# A minibinder against a strand of a peptidase S26 domain

An exposed strand poses a mixed chemical problem: its backbone needs hydrogen-bond partners, while its side chains put greasy and charged groups close together. A binder has to suit all of them to make up for the water it displaces. Here an 82-residue minibinder was varied against such a site on a peptidase S26 domain-containing protein from Actinomycetota. All structures and outcomes came from computation, with nothing measured in an assay.

Target sequence: MSLFGIFGRVIVEGTSMQPTYNPLDWLLVHYGFFGKKYLFLRLGDVVVIEREKQPGVFYIKRIAEIALDTNGKKSYYVRSDNEAGTDSRTWGYLDESEIVANVIGRIKRN

Starting binder: SIEQTLRFQADPNTTVRLRTRLPPSPDDSYRLRVRIFRNEDGRPAPTPLQTKNVNFPRNVRILVATFKAPDEGGPFVLVLRQ

Here is the predicted structure of the unmutated complex.
């Protein structure tokens, strides 16, 4: 048992992650250690996003690119698995503080 | 190994963001020296205007370098080496 891990459940709304996840799927998510402080993100991870410009609105997207500046700060380019979804093609790179959790997997199909 | 050269222009006192894709590395991480020079007839000047050393994890493919051009502006060269 991890002393520092925080897990949760989200229910998929919308179709932007099809065919990977369908509406009403239940997903297990990991909020990182000490909140978001130690959230370990890799290319291809599916993540929960809360954009700075849209507080209280959450999205589920896949990390397609990770950028690092010369001061060591990361930013993330995210994509919907469904081509029709809205993602970094519109939003640009996301700040690392906008990544709320990573998706571990589907725990229930509805 | 990683080595890239990027040539660019900048107006005086402008901040430029240079974005480039790094090749894959077999190592878990790698260190890059990122230097920016004046461009002298297609070659970097002897003394860099800016030097940064950055440690990149294996899963990072995009470098963003920020540079404020000096009073003269002109052509510059970014040289990136492992």
């Amino acid at each position: 048992m991890s002393l520092f891990g925080i897990f949760g459940r989200v229910i998929v709304e919308g179709t932007s992650m099809q065919p990977t996840y369908n509406p009403l799927d239940w997903l297990l998510v990991h909020y990182g250690f000490f909140g978001k402080k130690y959230l370990f993100l890799r290319l291809g991870d599916v993540v929960v996003i809360e954009r700075e410009k849209q507080p209280g609105v959450f999205y589920i997207k896949r990390i397609a690119e990770i950028a690092l500046d010369t001061n060591g700060k990361k930013s993330y380019y995210v994509r919907s698995d469904n081509e029709a979804g809205t993602d970094s093609r519109t939003w640009g790179y996301l700040d690392e503080s906008e990544i709320v959790a990573n998706v571990i997997g589907r725990i229930k199909r509805n | 190994s990683i080595e890239q050269t990027l040539r660019f222009q900048a107006d005086p006192n402008t901040t430029v963001r240079l974005r480039t894709r790094l090749p894959p590395s077999p190592d878990d991480s790698y260190r890059l020296r990122v230097r920016i020079f004046r461009n002298e007839d297609g070659r970097p000047a002897p003394t860099p205007l800016q030097t940064k050393n950055v440690n990149f994890p294996r899963n990072v493919r995009i470098l963003v370098a920020t540079f404020k051009a000096p009073d003269e502006g002109g052509p510059f060269v970014l040289v990136l080496r492992q």

Each trial was compared with its parent, the best design up to that point.

## The paired strand and its flanks

Trial 1 combined K52Y and I62R. Binder Lys52, in strand 4, had rested against target Thr70, while Ile62, in strand 5, touched target Ala67 and paired its backbone with Leu68. Together the mutations were expected to lower affinity for the target. The variant could not be placed reliably, and neither mutation could be blamed alone.

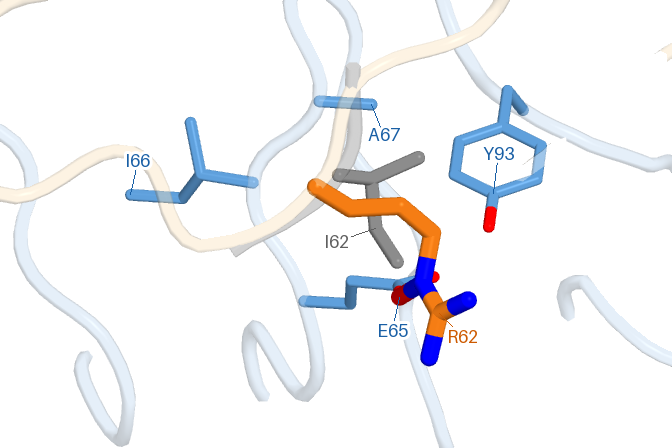
I62R near target Glu65, Ile66, Ala67 and Tyr93, with the old side chain gray, the new one orange and target residues blue. Here and below, any dashes link polar atoms that lie close in one sampled model; the description keeps to bonds found in a majority of the models.

Trial 2 made R19F in binder strand 2, where the arginine had lain against target Tyr93. Following the mutation, the complex was predicted to be less stable, and its arrangement was uncertain. A ring might seem a natural partner for tyrosine, but the position may have needed arginine's charged, hydrogen-bonding tip.

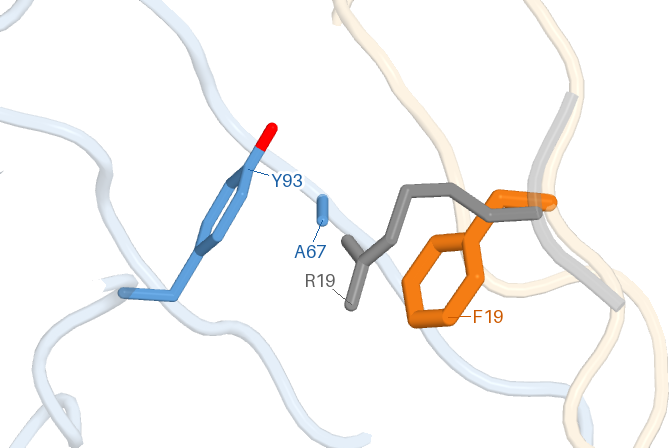
R19F, laid onto the parent's pose, beside target Ala67 and Tyr93.

Trial 3 made V60T in the binder loop before strand 5, where valine had contacted target Ile66, Ala67 and Leu68. Introducing it brought a decline in predicted binding, with no dependable pose. Threonine has nearly valine's shape, so the likely cost was a hydroxyl placed among nonpolar side chains. The starting design remained the parent.

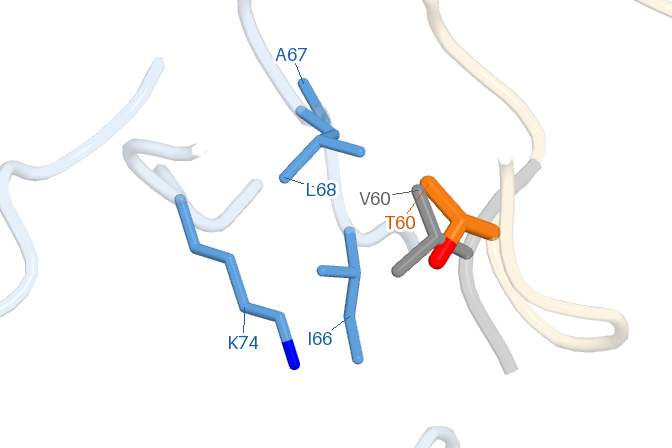
V60T with target Ile66, Ala67, Leu68 and Lys74.

Trial 4 made R61N in the same loop, where arginine had only grazed target Ile66. The variant looked like a far better binder than the parent in the prediction. Asn61 lay against target Leu43 and hydrogen-bonded to the backbone of Ile66 through both its own backbone and its side chain. Binder Pro24 and Pro57 also gained contact with target Leu43 and Leu68, respectively. The short amide probably had the right reach to extend the pairing between the chains. R61N was carried forward.

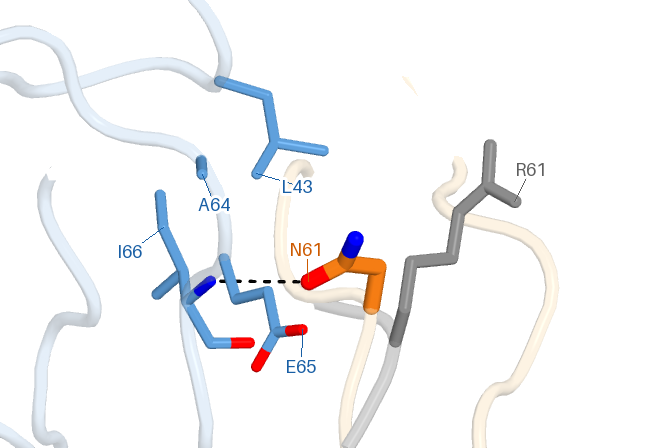
R61N with target Leu43, Ala64, Glu65 and Ile66.

Trial 5 made V64L in binder strand 5. Valine had touched target Asp69 and shared backbone hydrogen bonds with Leu68 and Thr70. The mutation was expected to lower affinity sharply, and it left the binder's placement unresolved. Leucine branches farther from the backbone and favors strands less than valine does, either of which may have disturbed the pairing.

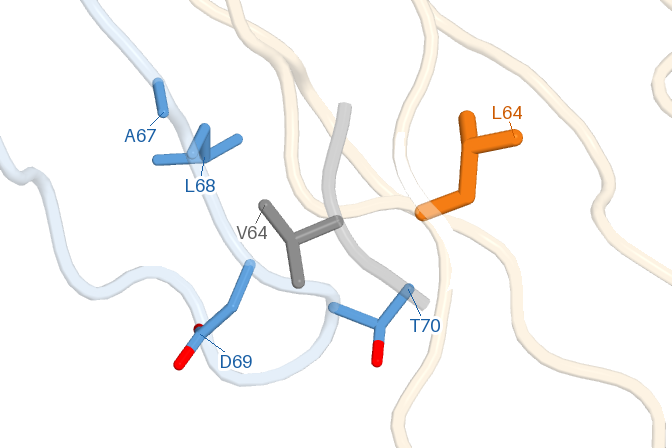
V64L, laid onto the parent's pose, along target Ala67 to Thr70.

## The loops and strand 2

Trial 6 combined R58Y and N61I in the binder loop. Arg58 had made no lasting target contact, whereas Asn61 had engaged target Leu43 and the Ile66 backbone. Following the pair, the modelled complex was far less stable and had no trustworthy geometry. Isoleucine cannot form the amide's hydrogen bond, a plausible cause, although the two mutations were not separated.

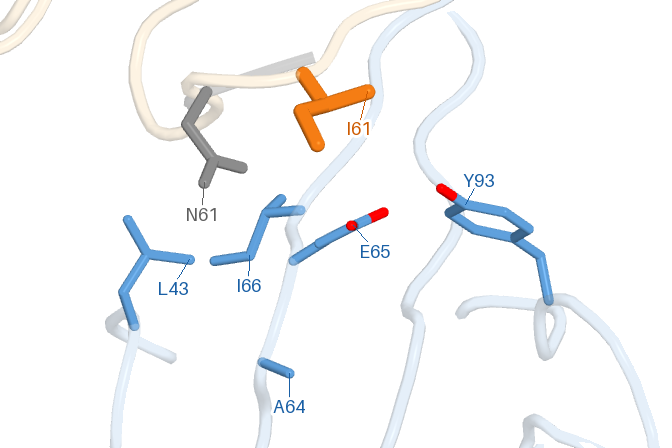
N61I, laid onto the parent's pose, near target Leu43, Glu65 and Ile66.

Trial 7 made A45Q in another binder loop, where alanine had no regular partner on the target. Introducing it gave essentially no shift in predicted binding. Glutamine found no partner either, which probably explained the tolerance. The parent was kept.

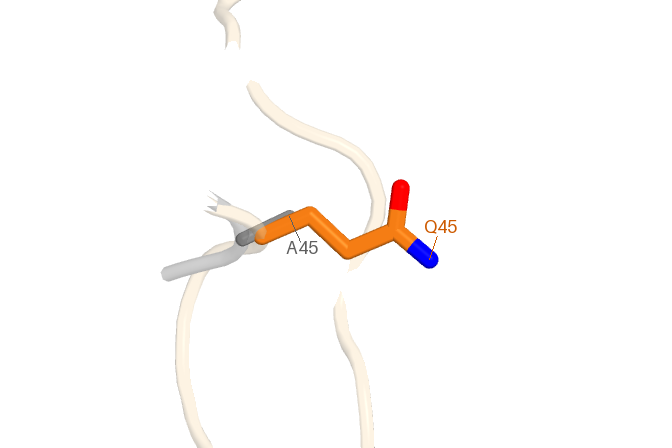
A45Q, with no target residue close enough to be drawn.

Trial 8 made R19M, replacing the binder arginine that leaned on target Tyr93. The variant looked like a far worse binder than the parent in the model, and its contacts could not be assigned. Methionine is long and flexible but uncharged, so this result and R19F both suggested a need for the positive end of the side chain.

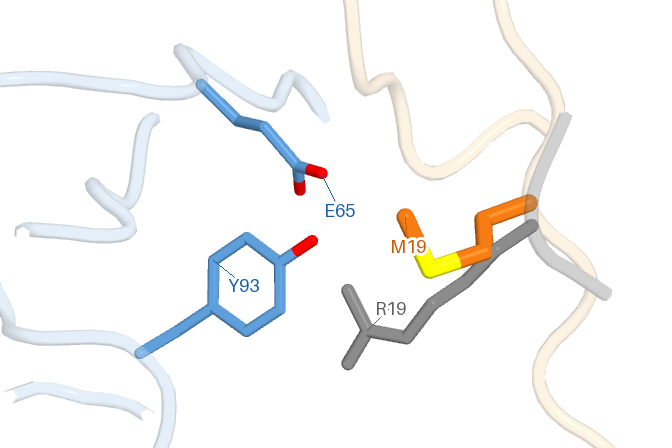
R19M, laid onto the parent's pose, beside target Glu65 and Tyr93.

## Strand 5 and the loop leading into it

Trial 9 combined N61P and V64F. Binder Asn61 had held target Leu43 and Ile66, and binder Val64 had lain along target Leu68 to Thr70. The mutations were expected to lower affinity greatly, and no clear pose emerged. Proline lacks both a backbone NH and a side-chain amide, so it may have broken the bonding to Ile66, but this trial alone could not divide the blame.

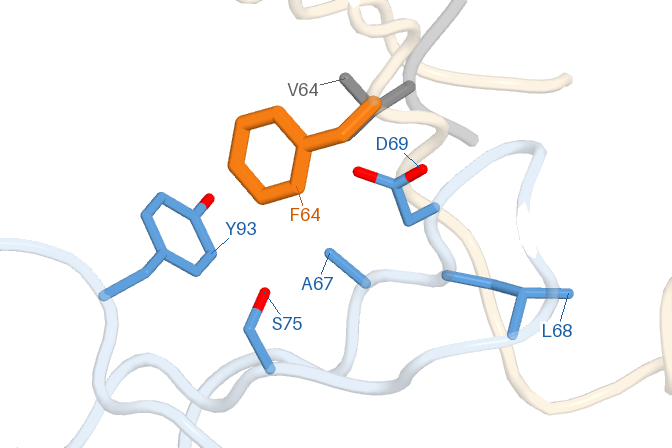
V64F with target Ala67, Leu68, Asp69, Ser75 and Tyr93.

Trial 10 combined N59E and V64F. Binder Asn59 had brushed target Leu41, Arg42, Leu43 and Ile66, while Val64 had touched target Asp69 and paired with the backbone on either side. Following these mutations, the complex was predicted to be more stable. Glu59 lay against target Ile66 and formed a salt bridge with Lys74. Phe64 kept valine's contacts and also reached target Ala67 and Tyr93.

Elsewhere, binder Arg19 exchanged its packing against target Tyr93 for a hydrogen bond to it and a salt bridge with Glu65. Binder Thr66 gained a hydrogen bond to target Asp69, while the Pro24 and Pro57 contacts disappeared. Both the new charge pair and the ring's broader coverage could have helped, and the result pointed to proline as the likelier problem in trial 9. Both mutations were carried forward.

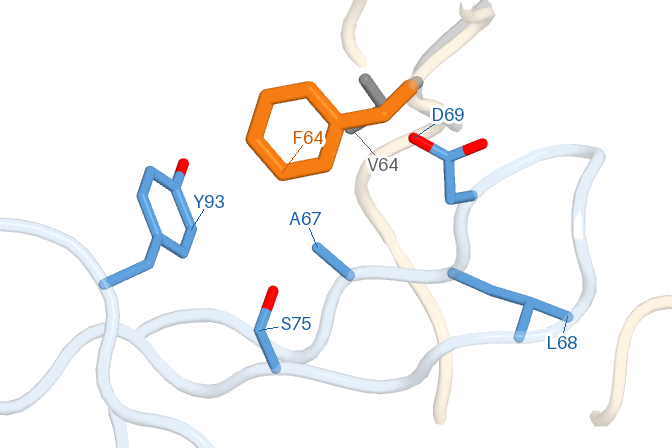
V64F among target Ala67, Leu68, Asp69, Ser75 and Tyr93.

Trial 11 made N61E, replacing the binder asparagine that touched target Leu43 and bonded to the Ile66 backbone. Introducing it brought a steep decline in predicted binding, with no reliable placement. Glutamate is longer and its side chain cannot donate a hydrogen bond. It may also have been repelled by nearby target Glu65.

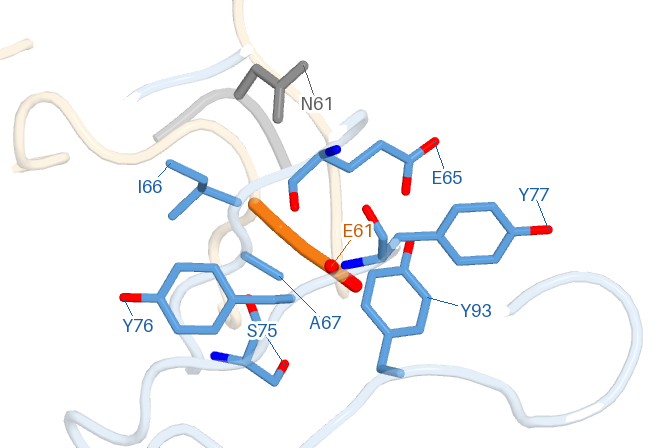
N61E, laid onto the parent's pose, near target Glu65, Ile66, Ala67 and Tyr93.

Trial 12 made T66S in binder strand 5, where threonine had hydrogen-bonded to target Asp69. As modelled, the variant looked like neither a better nor a worse binder than the parent, and it was not adopted. Ser66 made no persistent contact, while binder Lys52 gained a hydrogen bond to target Asn71. Either the lost bond mattered little or the new one offset it.

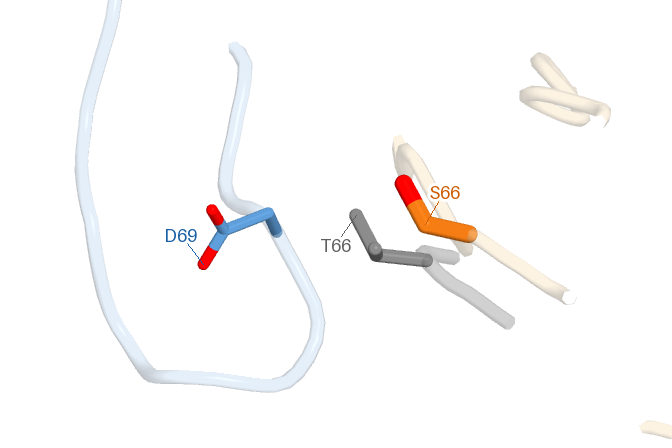
T66S beside target Asp69.

Trial 13 made F64W. The binder phenylalanine had covered target Ala67, Asp69 and Tyr93 while pairing with Leu68 and Thr70. The mutation was expected to lower affinity by a wide margin. Trp64 retained these contacts except the one with Ala67. Binder Thr66 lost its bond to target Asp69, and binder Lys52 gained one to target Asn71. That exchange had been harmless in trial 12, so a poorer fit of the larger ring was the likelier cause.

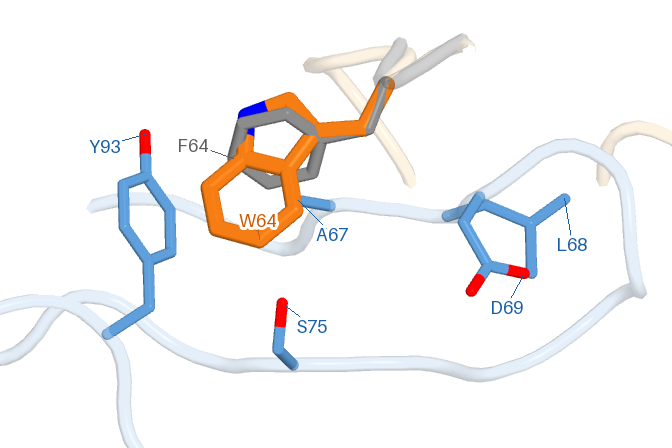
F64W with target Ala67, Leu68, Asp69, Ser75 and Tyr93.

Trial 14 made E59K, reversing the charge of the binder residue that touched target Ile66 and paired with Lys74. Following the mutation, the computed complex was far less stable. Lys59 lost both contacts and lay against target Arg42, and the same hydrogen-bond exchange at binder Thr66 and Lys52 recurred. A positive side chain was probably ill suited to a patch bearing target Arg42 and Lys74.

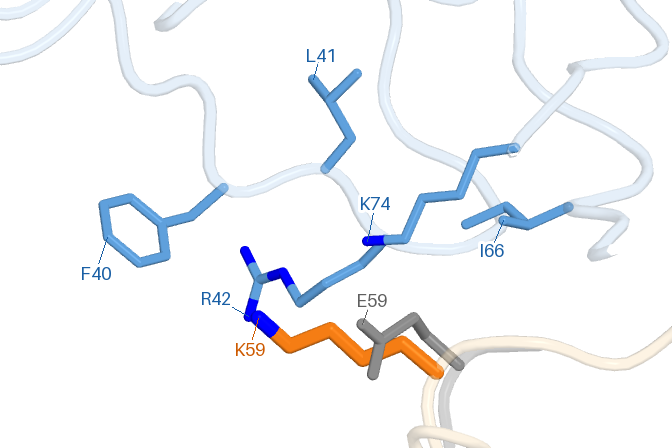
E59K with target Phe40, Leu41, Arg42, Ile66 and Lys74.

## Side chains over the target strand

Trial 15 made F56V in binder strand 4, where the ring had rested on target Leu68. Introducing it gave an improvement in predicted binding. Val56 still touched Leu68, and the bond from binder Thr66 to target Asp69 was lost, so the contacts did not explain the gain. A compact, strand-favoring residue may simply have fitted more easily. F56V was carried forward.

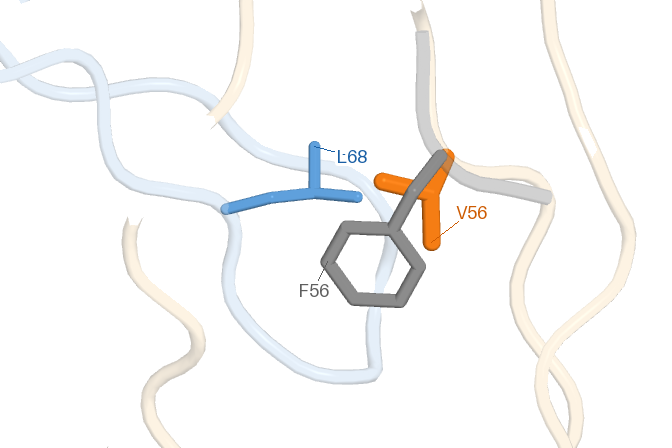
F56V beside target Leu68.

Trial 16 made R19K. The binder arginine had formed a salt bridge with target Glu65 and a hydrogen bond with Tyr93. In the prediction, the variant looked about as good a binder as the parent, which was retained. Lysine preserved both interactions, supporting the inference that phenylalanine and methionine had lacked a positive, hydrogen-donating group.

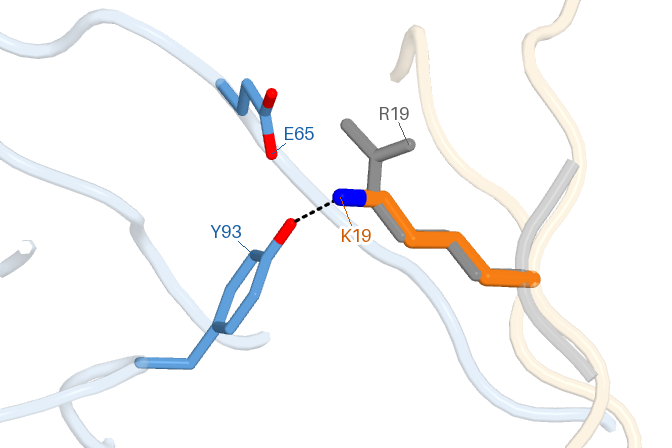
R19K with target Glu65 and Tyr93.

Trial 17 made I62V in binder strand 5. In this parent, isoleucine touched target Glu65 and Ala67 and paired its backbone with Ile66 and Leu68. The mutation was expected to leave affinity intact. Valine kept all these contacts, suggesting that isoleucine's extra carbon was dispensable. The parent was again kept.

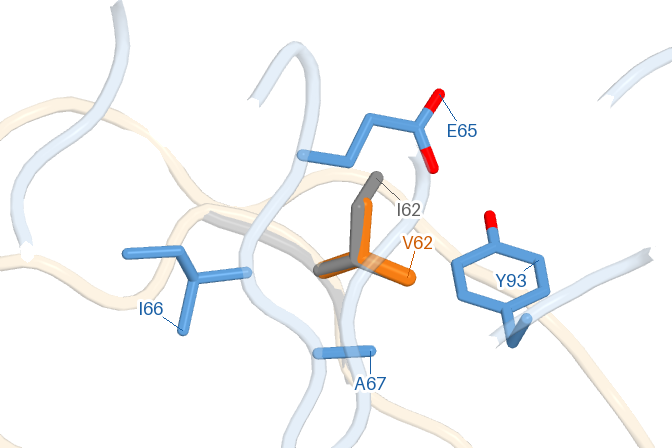
I62V with target Glu65, Ile66, Ala67 and Tyr93.

## The whole interface

The best design was the trial 15 variant, carrying F56V, N59E, R61N and V64F. It was predicted to bind far better than the starting design, with a confidently modelled interface.

Final binder: SIEQTLRFQADPNTTVRLRTRLPPSPDDSYRLRVRIFRNEDGRPAPTPLQTKNVNVPREVNILFATFKAPDEGGPFVLVLRQ

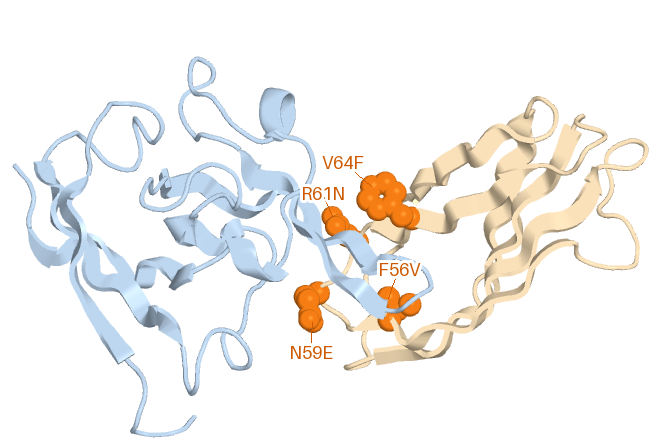
The final complex, with the target pale blue, the binder pale orange and the side chains that differ from the start as orange spheres.

The predictions favored a binder that paired its backbone with target Ile66, Leu68 and Thr70 through binder positions 61, 62 and 64. Asparagine suited position 61, where its amide also bonded to the target backbone, and either isoleucine or valine served at 62. The best design had phenylalanine at 64, spanning target Ala67, Asp69 and Tyr93, although its benefit was never separated from that of Glu59.

Around this pairing, the predictions favored compact nonpolar side chains and complementary charges. Binder Val56 and Val60 met target Leu68, as did the unvaried Val54, while binder Val34 and Lys52 lay against target Thr70. Glutamate at binder position 59 faced target Lys74. Arginine or lysine at binder position 19 engaged target Tyr93 and joined binder Arg21 in pairing with target Glu65.

The binder substitutions to avoid, on these predictions, were nonpolar residues at 19, lysine at 59, threonine at 60, long charged residues at 61, and leucine or tryptophan at 64. Isoleucine or proline at 61, tyrosine at 52 and arginine at 62 were also suspect, but each was tried only alongside another mutation.